# Nanobody design against an ArnR1-like winged helix-turn-helix domain

The site on this ArnR1-like winged helix-turn-helix protein from Thermoprotei posed a mixed chemical problem. A strand presented both backbone groups and greasy side chains, with acidic residues on either side. A binder had to cover the nonpolar surface while leaving the surrounding polar groups with partners or access to water.

Target sequence: MKKRSRISIIYDILSYIEREGGEVLATRLATATGLAYDRLVKILDELNDKNIVHMIVDERSRRVKITDKGLVLLKRIRDLKDLLKDLGIDIG

Starting nanobody sequence: QVQLQESGGGLVQAGGSLRLSCAASGNTFNIKTMGWYRQAPGKEREFVAGILVNGDAGYADSVKGRFTISRDNAKNTVYLQMNSLKPEDTAVYYCAVSKYYLRGGRDGYQYWGQGTQVTVSS

This is the structural model for those sequences.
């Protein structure tokens, strides 16, 4: 079974939220990233604690919004991935 | 990892006022929502009021106009000013907090206090 690195998982999460306009349902994010919902929520809680995302909860939904800090992190990861790819290195 | 301590409860005559306080300690970074619930004997715990970090507040219909929630973000402390108290306000009042933005300040609280008794005599 193929196993993504932690950085790759965070990149996939933040990249998808950005593509969806900066905010997305957690269930849609789980489907898009191929993560079990409980595992995704655990990762999102860590990102929330670090102000990379904001968790927004109401009676019927859990939404995730990327922050300005999260957008900066996403750009840094993207730049690193691109550089390493040019050198033949896959972060995985 | 967040500890909550309520204070300010007690016995008061109907028509009187009390102010509850609740201080959060421990891992208090990024507390987004703070609130109050209450539970009367033989009843389920019910929402009273909640307040977001930006000051937006929500109230149960039974307390609107009589209760005011506020927070001091620097002290990680939430307050409940209770005016025009009625015997039906008698309950144990619980402080609660969340690191999530809870719409209306209602559902999804993660950390709870031990409670403080409020008794309103007729």
């Amino acid at each position: 079974m193929k196993k993504r690195s932690r950085i790759s998982i965070i990149y996939d999460i933040l990249s998808y939220i950005e593509r969806e306009g900066g905010e997305v349902l957690a269930t849609r994010l789980a489907t898009a990233t191929g993560l079990a919902y409980d595992r995704l929520v655990k990762i999102l809680d860590e990102l929330n604690d670090k102000n990379i995302v904001h968790m927004i909860v109401d009676e019927r939904s859990r939404r995730v919004k990327i922050t300005d800090k999260g957008l900066v992190l996403l750009k840094r990861i993207r730049d690193l991935k691109d550089l390493l790819k040019d050198l033949g290195i896959d972060i995985g | 990892q967040v500890q909550l301590q309520e204070s300010g409860g007690g016995l008061v005559q109907a028509g009187g006022s009390l102010r509850l306080s609740c201080a959060a300690s421990g891992n208090t970074f990024n507390i987004k929502t703070m609130g109050w619930y209450r539970q009367a004997p033989g009843k389920e715990r019910e929402f009273v009021a909640g307040i977001l970090v930006n000051g937006d507040a929500g109230y149960a219909d039974s307390v609107k106009g009589r209760f005011t929630i506020s927070r001091d973000n620097a002290k990680n402390t939430v307050y409940l000013q209770m005016n025009s108290l009625k015997p039906e306000d008698t309950a144990v009042y619980y402080c609660a907090v969340s690191k999530y933005y809870l719409r209306g300040g209602r559902d999804g609280y993660q950390y709870w206090g031990q409670g403080t008794q409020v008794t309103v005599s007729s």

All structures and binding effects described here came from computation, not measurement. Residues are numbered sequentially along each chain, without an antibody numbering scheme.

The starting nanobody laid CDR3 along the target strand, pairing backbones with target M55 and V57 and also reaching the helix bearing D45, N48 and D49. Each mutant was compared with the baseline, the best design up to that point. Every swap was in the binder.

## 1. Y100V

Binder Y100 hydrogen-bonded to target D45 and R62 and rested against D45, M55 and V57. Replacing it with valine was predicted to be very harmful, and no reliable pose emerged. Valine is nonpolar but short, and probably could not span the helix and strand as the tyrosine had.

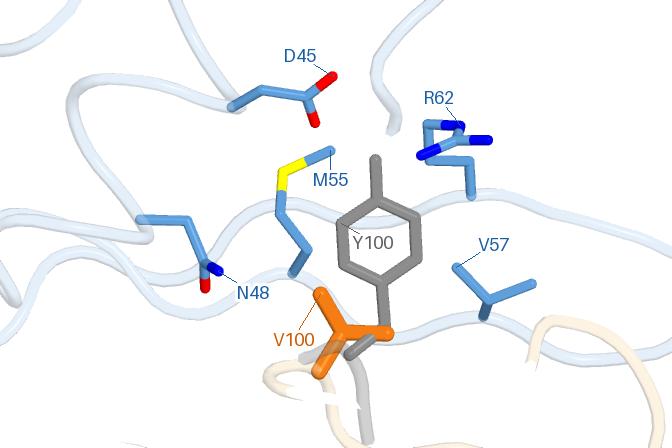
Y100V near target D45, M55, V57 and R62, with the old side chain gray, the new one orange and target residues blue. Each close-up shows one of several predicted models, with close polar atoms joined by dashes; the text counts only contacts that most of the models share.

## 2. N30F/Y100R/D107Y

Binder N30 hydrogen-bonded to the backbone of target D49, Y100 lay between the target's helix and strand, and D107 grazed target V57 and E59. Computed binding fell sharply, leaving no credible complex. Arginine might complement D45 yet suit the greasy M55 and V57 poorly, although the three swaps could not be judged separately.

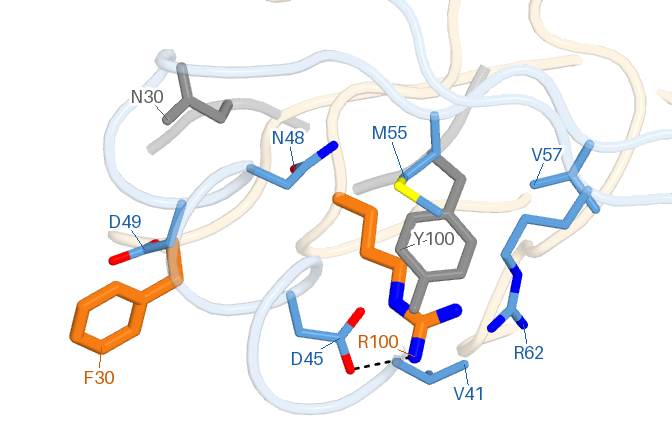
Y100R and N30F near target D45, N48, D49, M55 and V57.

## 3. Y101N

Binder Y101 covered target H54 and I56 while its backbone paired with M55 and V57. Asparagine here was predicted to be harmful. The backbone pairing and I56 contact survived, but the H54 contact disappeared, as did binder Y100's hydrogen bond to target R62. A small polar amide probably covered this face of the strand less well.

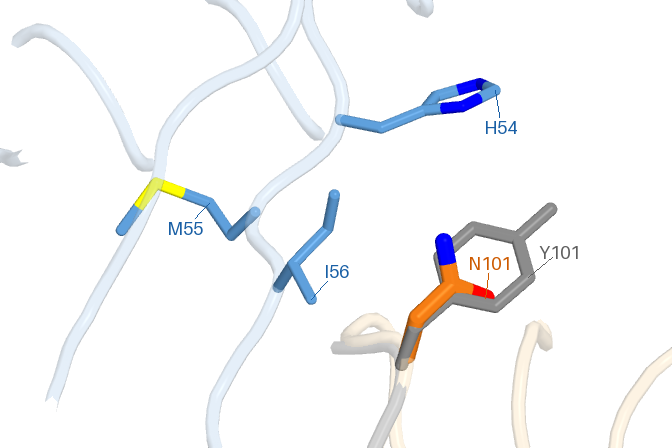
Y101N beside target H54, M55 and I56.

## 4. R103I

Binder R103 made a backbone hydrogen bond with target V57 and leaned on D58. With isoleucine, computed binding went up, and this mutant became the baseline.

Both contacts persisted. Elsewhere, binder K99 gained a salt bridge to target D45 and packing against D49, while Y100 gained contact with target N48 and lost its bond to R62. A positive charge beside D58 was apparently unnecessary. Isoleucine favors extended backbones and may have helped seat the loop.

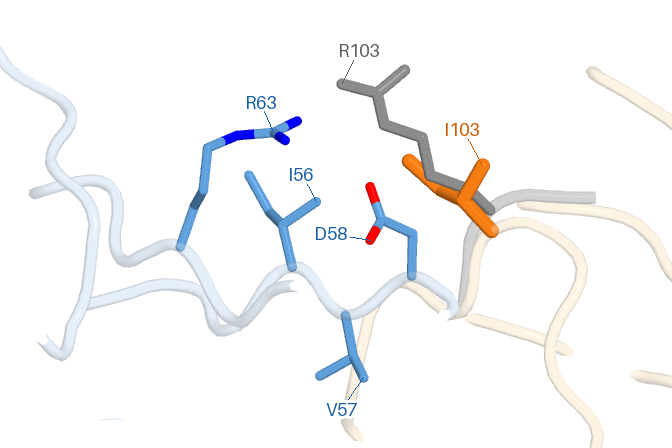
R103I near target I56, V57, D58 and R63.

## 5. F29Y/Y100F/Y101F

Binder F29 brushed target D49. Y100 bonded to target D45 and touched N48, M55 and V57, and Y101 covered H54 and I56. Adding one hydroxyl and removing two was predicted to be severely harmful, with no dependable pose. Losing the D45 hydrogen bond may have contributed, but no swap was isolated.

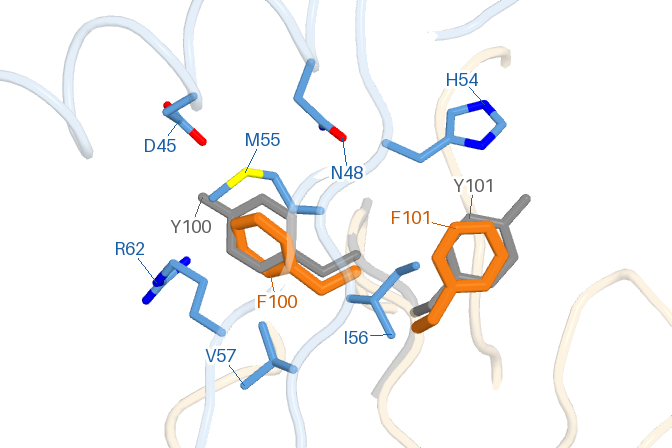
Y101F and Y100F laid onto the earlier design's pose, near target D45, H54, M55, I56 and V57.

## 6. K32H/Y101W/I103M

Binder K32 and Y101 both touched target H54, Y101 also touched I56, and I103 sat against D58 with its backbone bonded to V57. Computed binding dropped steeply, and the nanobody could not be placed with confidence. Crowding by tryptophan or the flexibility of methionine could have disturbed the strand pairing, and the histidine could also have played a part.

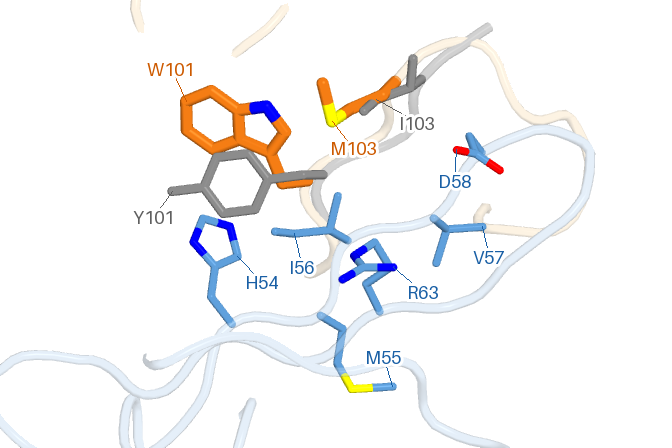
Y101W and I103M along target H54, I56, V57 and D58.

## 7. I103A

Binder I103 supplied a backbone bond to target V57 and packing against D58. Trimming it to alanine was predicted to be very harmful and gave no trustworthy pose. Alanine has the same backbone groups, so the side chain seemed to matter. Both isoleucine and the original arginine offered more packing surface than a lone methyl.

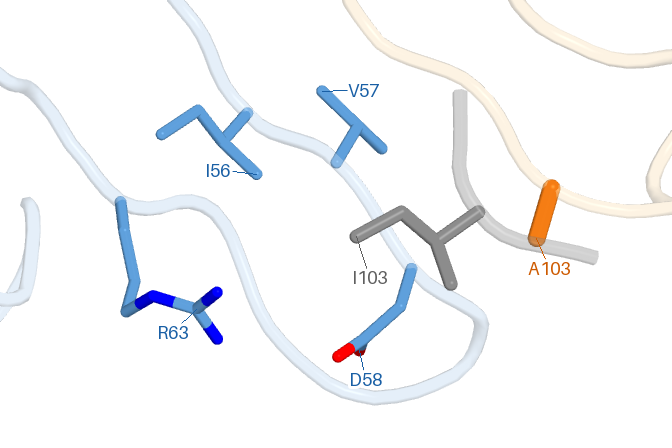
I103A laid onto the earlier design's pose, near target I56, V57 and D58.

## 8. Y101I

Binder Y101 lay over target H54 and I56, with backbone bonds to M55 and V57. Computed binding went down substantially with isoleucine. The new residue kept H54 and the M55 bond but lost I56 and the V57 bond, and binder K99 stopped packing against target D49. In this loop sequence, the swap appeared to loosen the strand pairing.

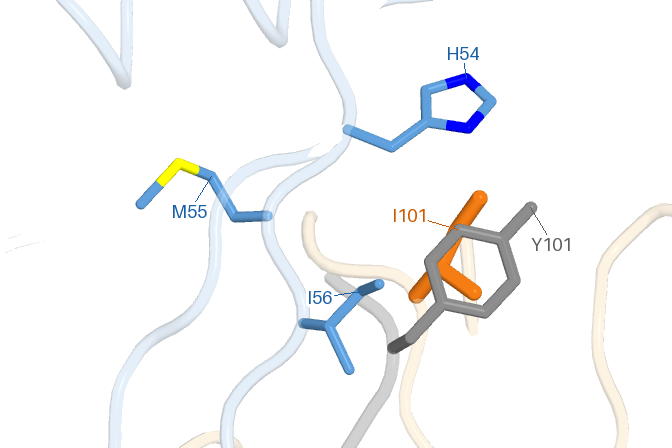
Y101I next to target H54, M55 and I56.

## 9. T28I/Y101I/L102I

Binder T28 had no lasting target contact, Y101 covered target H54 and I56, and L102 rested on V57. Changing all three to isoleucine was predicted to be helpful, and all three were carried into the new baseline.

I101 now touched both H54 and I56 and made both backbone bonds. I102 stayed on V57, and I28 remained without a steady contact. Since Y101I alone had been very harmful in the predictions, one or both companion swaps must have changed its effect. Consecutive beta-branched residues at 101–103 may have favored an extended strand, but a role for I28 could not be excluded.

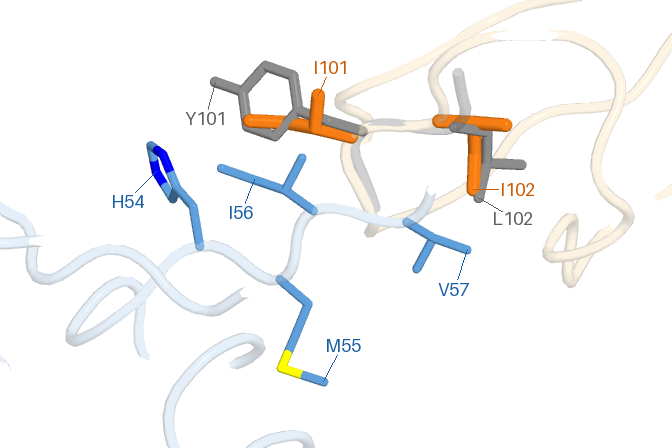
Y101I and L102I along target H54, M55, I56 and V57.

## 10. N30S/Y100P/I102L

Binder N30 bonded to the backbone of target D49, Y100 bonded to D45 amid its packing on the helix and strand, and I102 touched V57. This combination sent computed binding far down, with no convincing pose. Proline removes the ring and constrains the backbone just before the paired segment, making it a plausible but unproven cause.

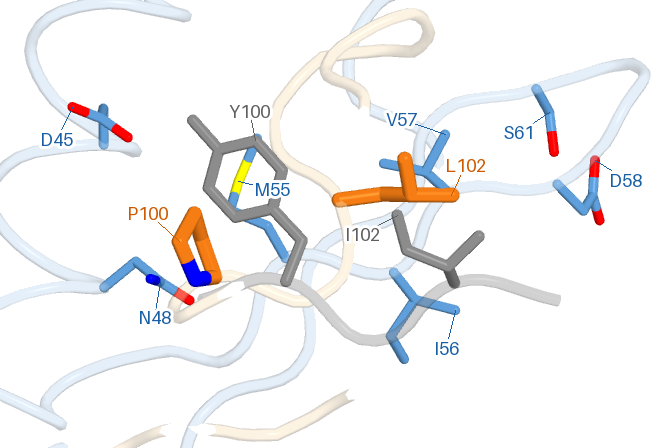
Y100P and I102L laid onto the earlier design's pose, near target D45, N48, M55 and V57.

## 11. R106G

Binder R106 lay against target V57, D58 and E59 and hydrogen-bonded to the backbone of D58. Removing its side chain was predicted to be helpful, and the glycine joined the baseline.

G106 only skimmed those three residues, so its contacts did not explain the gain. Glycine can adopt backbone angles that other residues find costly, and may have let the loop turn with less strain or crowding.

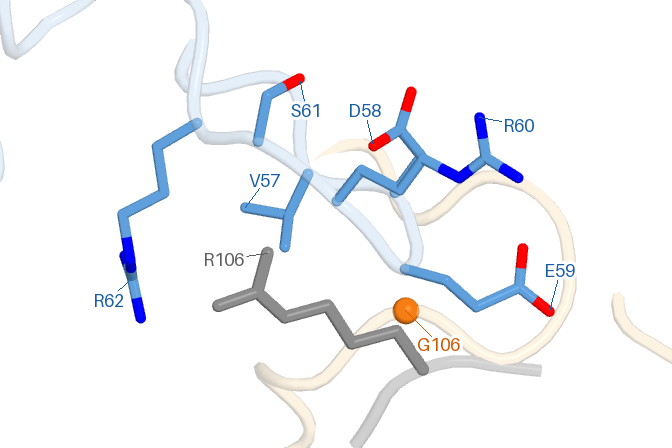
R106G near target V57, D58 and E59.

## 12. Y100T

Binder Y100 still hydrogen-bonded to target D45 and packed against D45, N48, M55 and V57. Threonine brought a large fall in computed binding and no reliable complex. As with valine, the side chain was probably too short, and a hydroxyl so near the backbone could not stand in for tyrosine's.

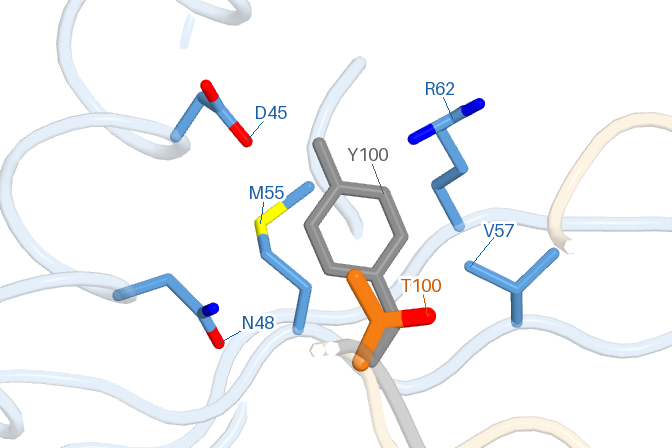
Y100T laid onto the earlier design's pose, near target D45, N48, M55 and V57.

## 13. G106H

Binder G106 made only glancing contact with target V57, D58 and E59. Introducing histidine was predicted to be harmful. H106 found no steady partner on the target. Glycine had now outperformed two large residues, consistent with a need for flexibility or space here.

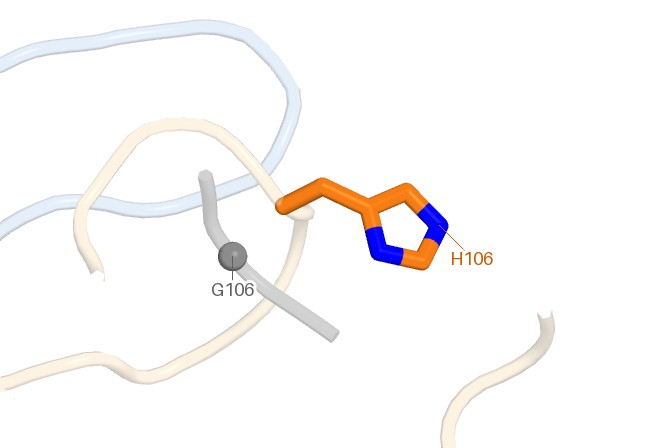
G106H, with the old binder laid onto the new pose and no target residue close enough to draw.

## 14. K99R

Binder K99 formed salt bridges with target D45 and D49, packed against D49 and bonded through its backbone to N48. Arginine was predicted to be harmless, with no real gain, so lysine stayed. R99 kept only the N48 bond. The specific salt bridges therefore seemed dispensable, perhaps because exposed ion pairs compete with water.

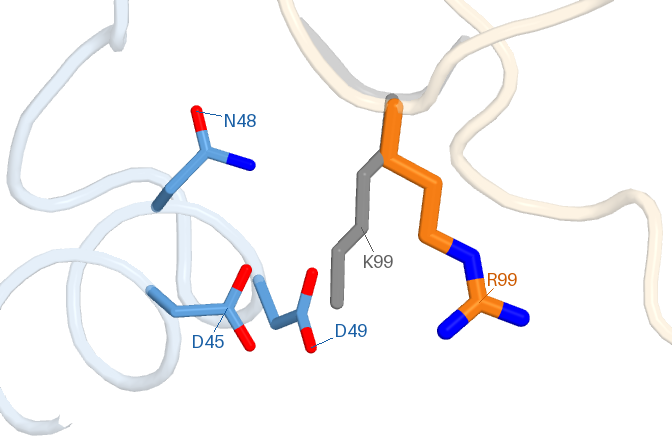
K99R facing target D45, N48 and D49.

## 15. K99H

The same binder lysine, bridging target D45 and D49 and bonded to N48, was changed to histidine. Computed binding went down. H99 kept only the N48 bond, just as arginine had, so contacts did not distinguish them. Lysine and arginine may both benefit from general attraction to the acidic helix, which a mostly neutral histidine would lack.

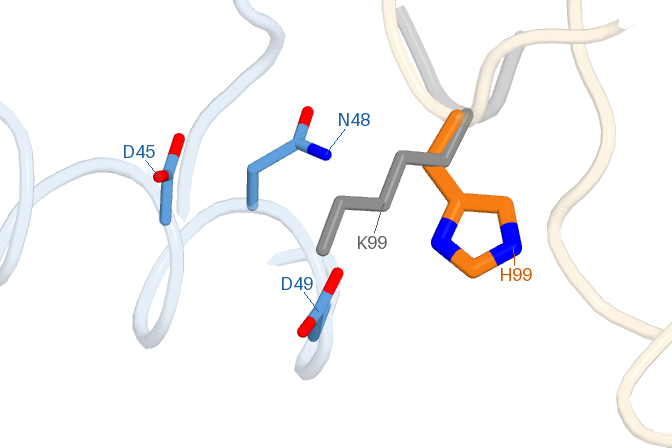
K99H facing target D45, N48 and D49.

## 16. L52G

Binder L52, in CDR2, had no persistent contact with the target. Glycine left computed binding essentially unchanged and was not adopted. It made no steady contact either, as expected for a position outside the interface.

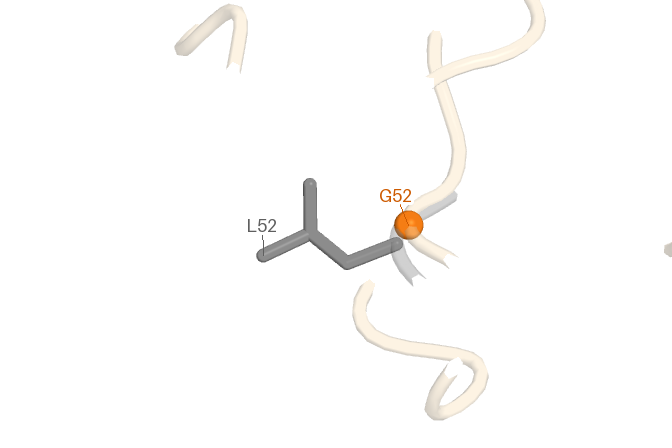
L52G, with no target residue close enough to draw.

## 17. Y100F/I101F/I103V

Binder Y100 bonded to target D45, I101 covered H54 and I56, and I103 touched I56 and D58. Together the swaps were predicted to be harmful.

F100 kept N48, M55 and V57 but lost D45. F101 preserved its predecessor's contacts, while V103 retained only the backbone bond to V57. The missing hydroxyl and the shorter side chain at 103 were both plausible costs. A pose survived, so the two phenylalanines did not inevitably cause the collapse seen in mutant 5.

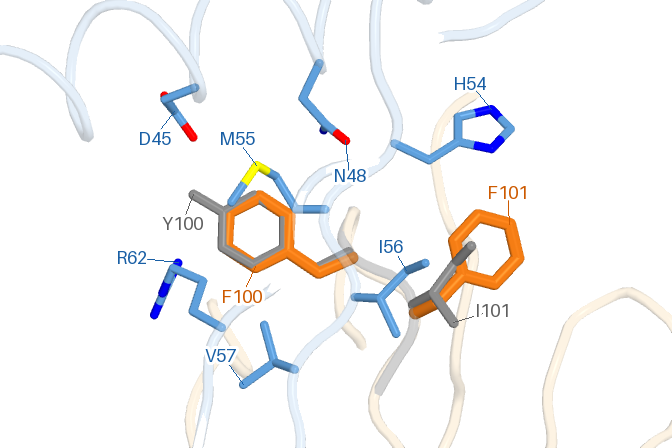
Y100F and I101F near target D45, N48, H54, M55, I56 and V57.

## 18. N30K

Binder N30 by now only brushed target D49. Lysine was predicted to be harmless but no more helpful, and the baseline stood. K30 made similarly faint contact. Binder K32 gained hydrogen bonds to target N48 and H54, without a net predicted benefit.

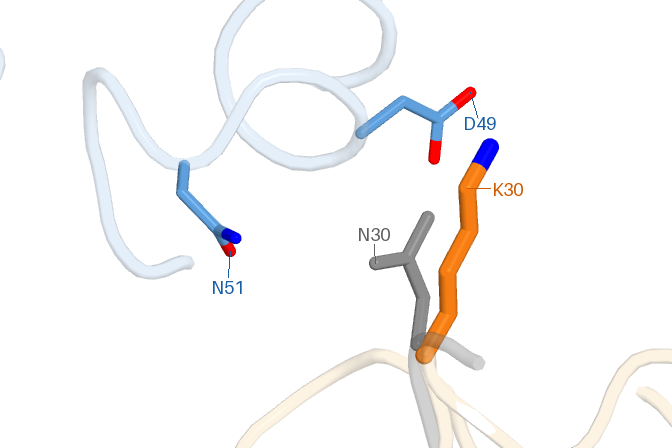
N30K near target D49 and N51.

## The best design and what the target favors

Mutant 11 was the best design, carrying T28I/Y101I/L102I/R103I/R106G. Its predicted binding was far better than the starting nanobody's, and its interface was modelled with confidence.

Final nanobody sequence: QVQLQESGGGLVQAGGSLRLSCAASGNIFNIKTMGWYRQAPGKEREFVAGILVNGDAGYADSVKGRFTISRDNAKNTVYLQMNSLKPEDTAVYYCAVSKYIIIGGGDGYQYWGQGTQVTVSS

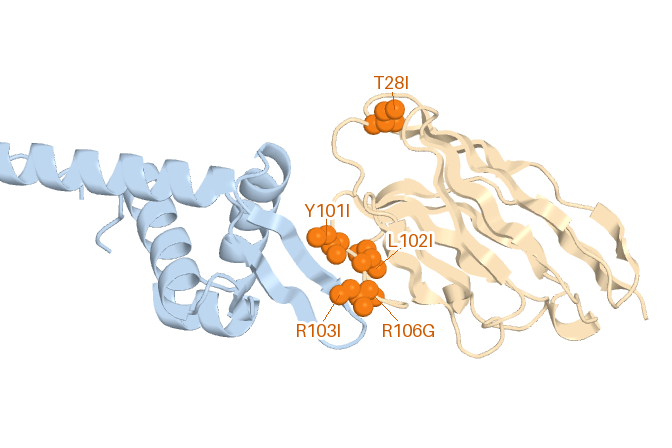
The whole final complex, with the target pale blue, the binder pale orange and side chains that differ from the start shown as orange spheres.

The predictions favored an interface carried by binder residues 99–103, with the backbones of 101 and 103 paired to target M55 and V57. Binder K32 added packing on target H54, and the backbone of G105 bonded to target E59.

Position 100 favored tyrosine, which reached target D45 while covering N48, M55 and V57. Every mutant that replaced it fared worse, though only valine and threonine were tested alone. Position 99 favored a positive side chain, lysine or arginine, near target D45 and D49.

Along the strand, the best predicted arrangement was binder I101 over target H54 and I56, I102 on V57, and I103 against I56 and D58. I101 was favorable only when introduced with I28 and I102, so these are best kept together. Position 106 favored glycine.

The predictions argued against short side chains at 100, asparagine at 101, alanine at 103, histidine at 99 and bulky residues at 106. They also discouraged adding positive charge simply because acids were nearby, since replacing the arginines at 103 and 106 each raised computed binding.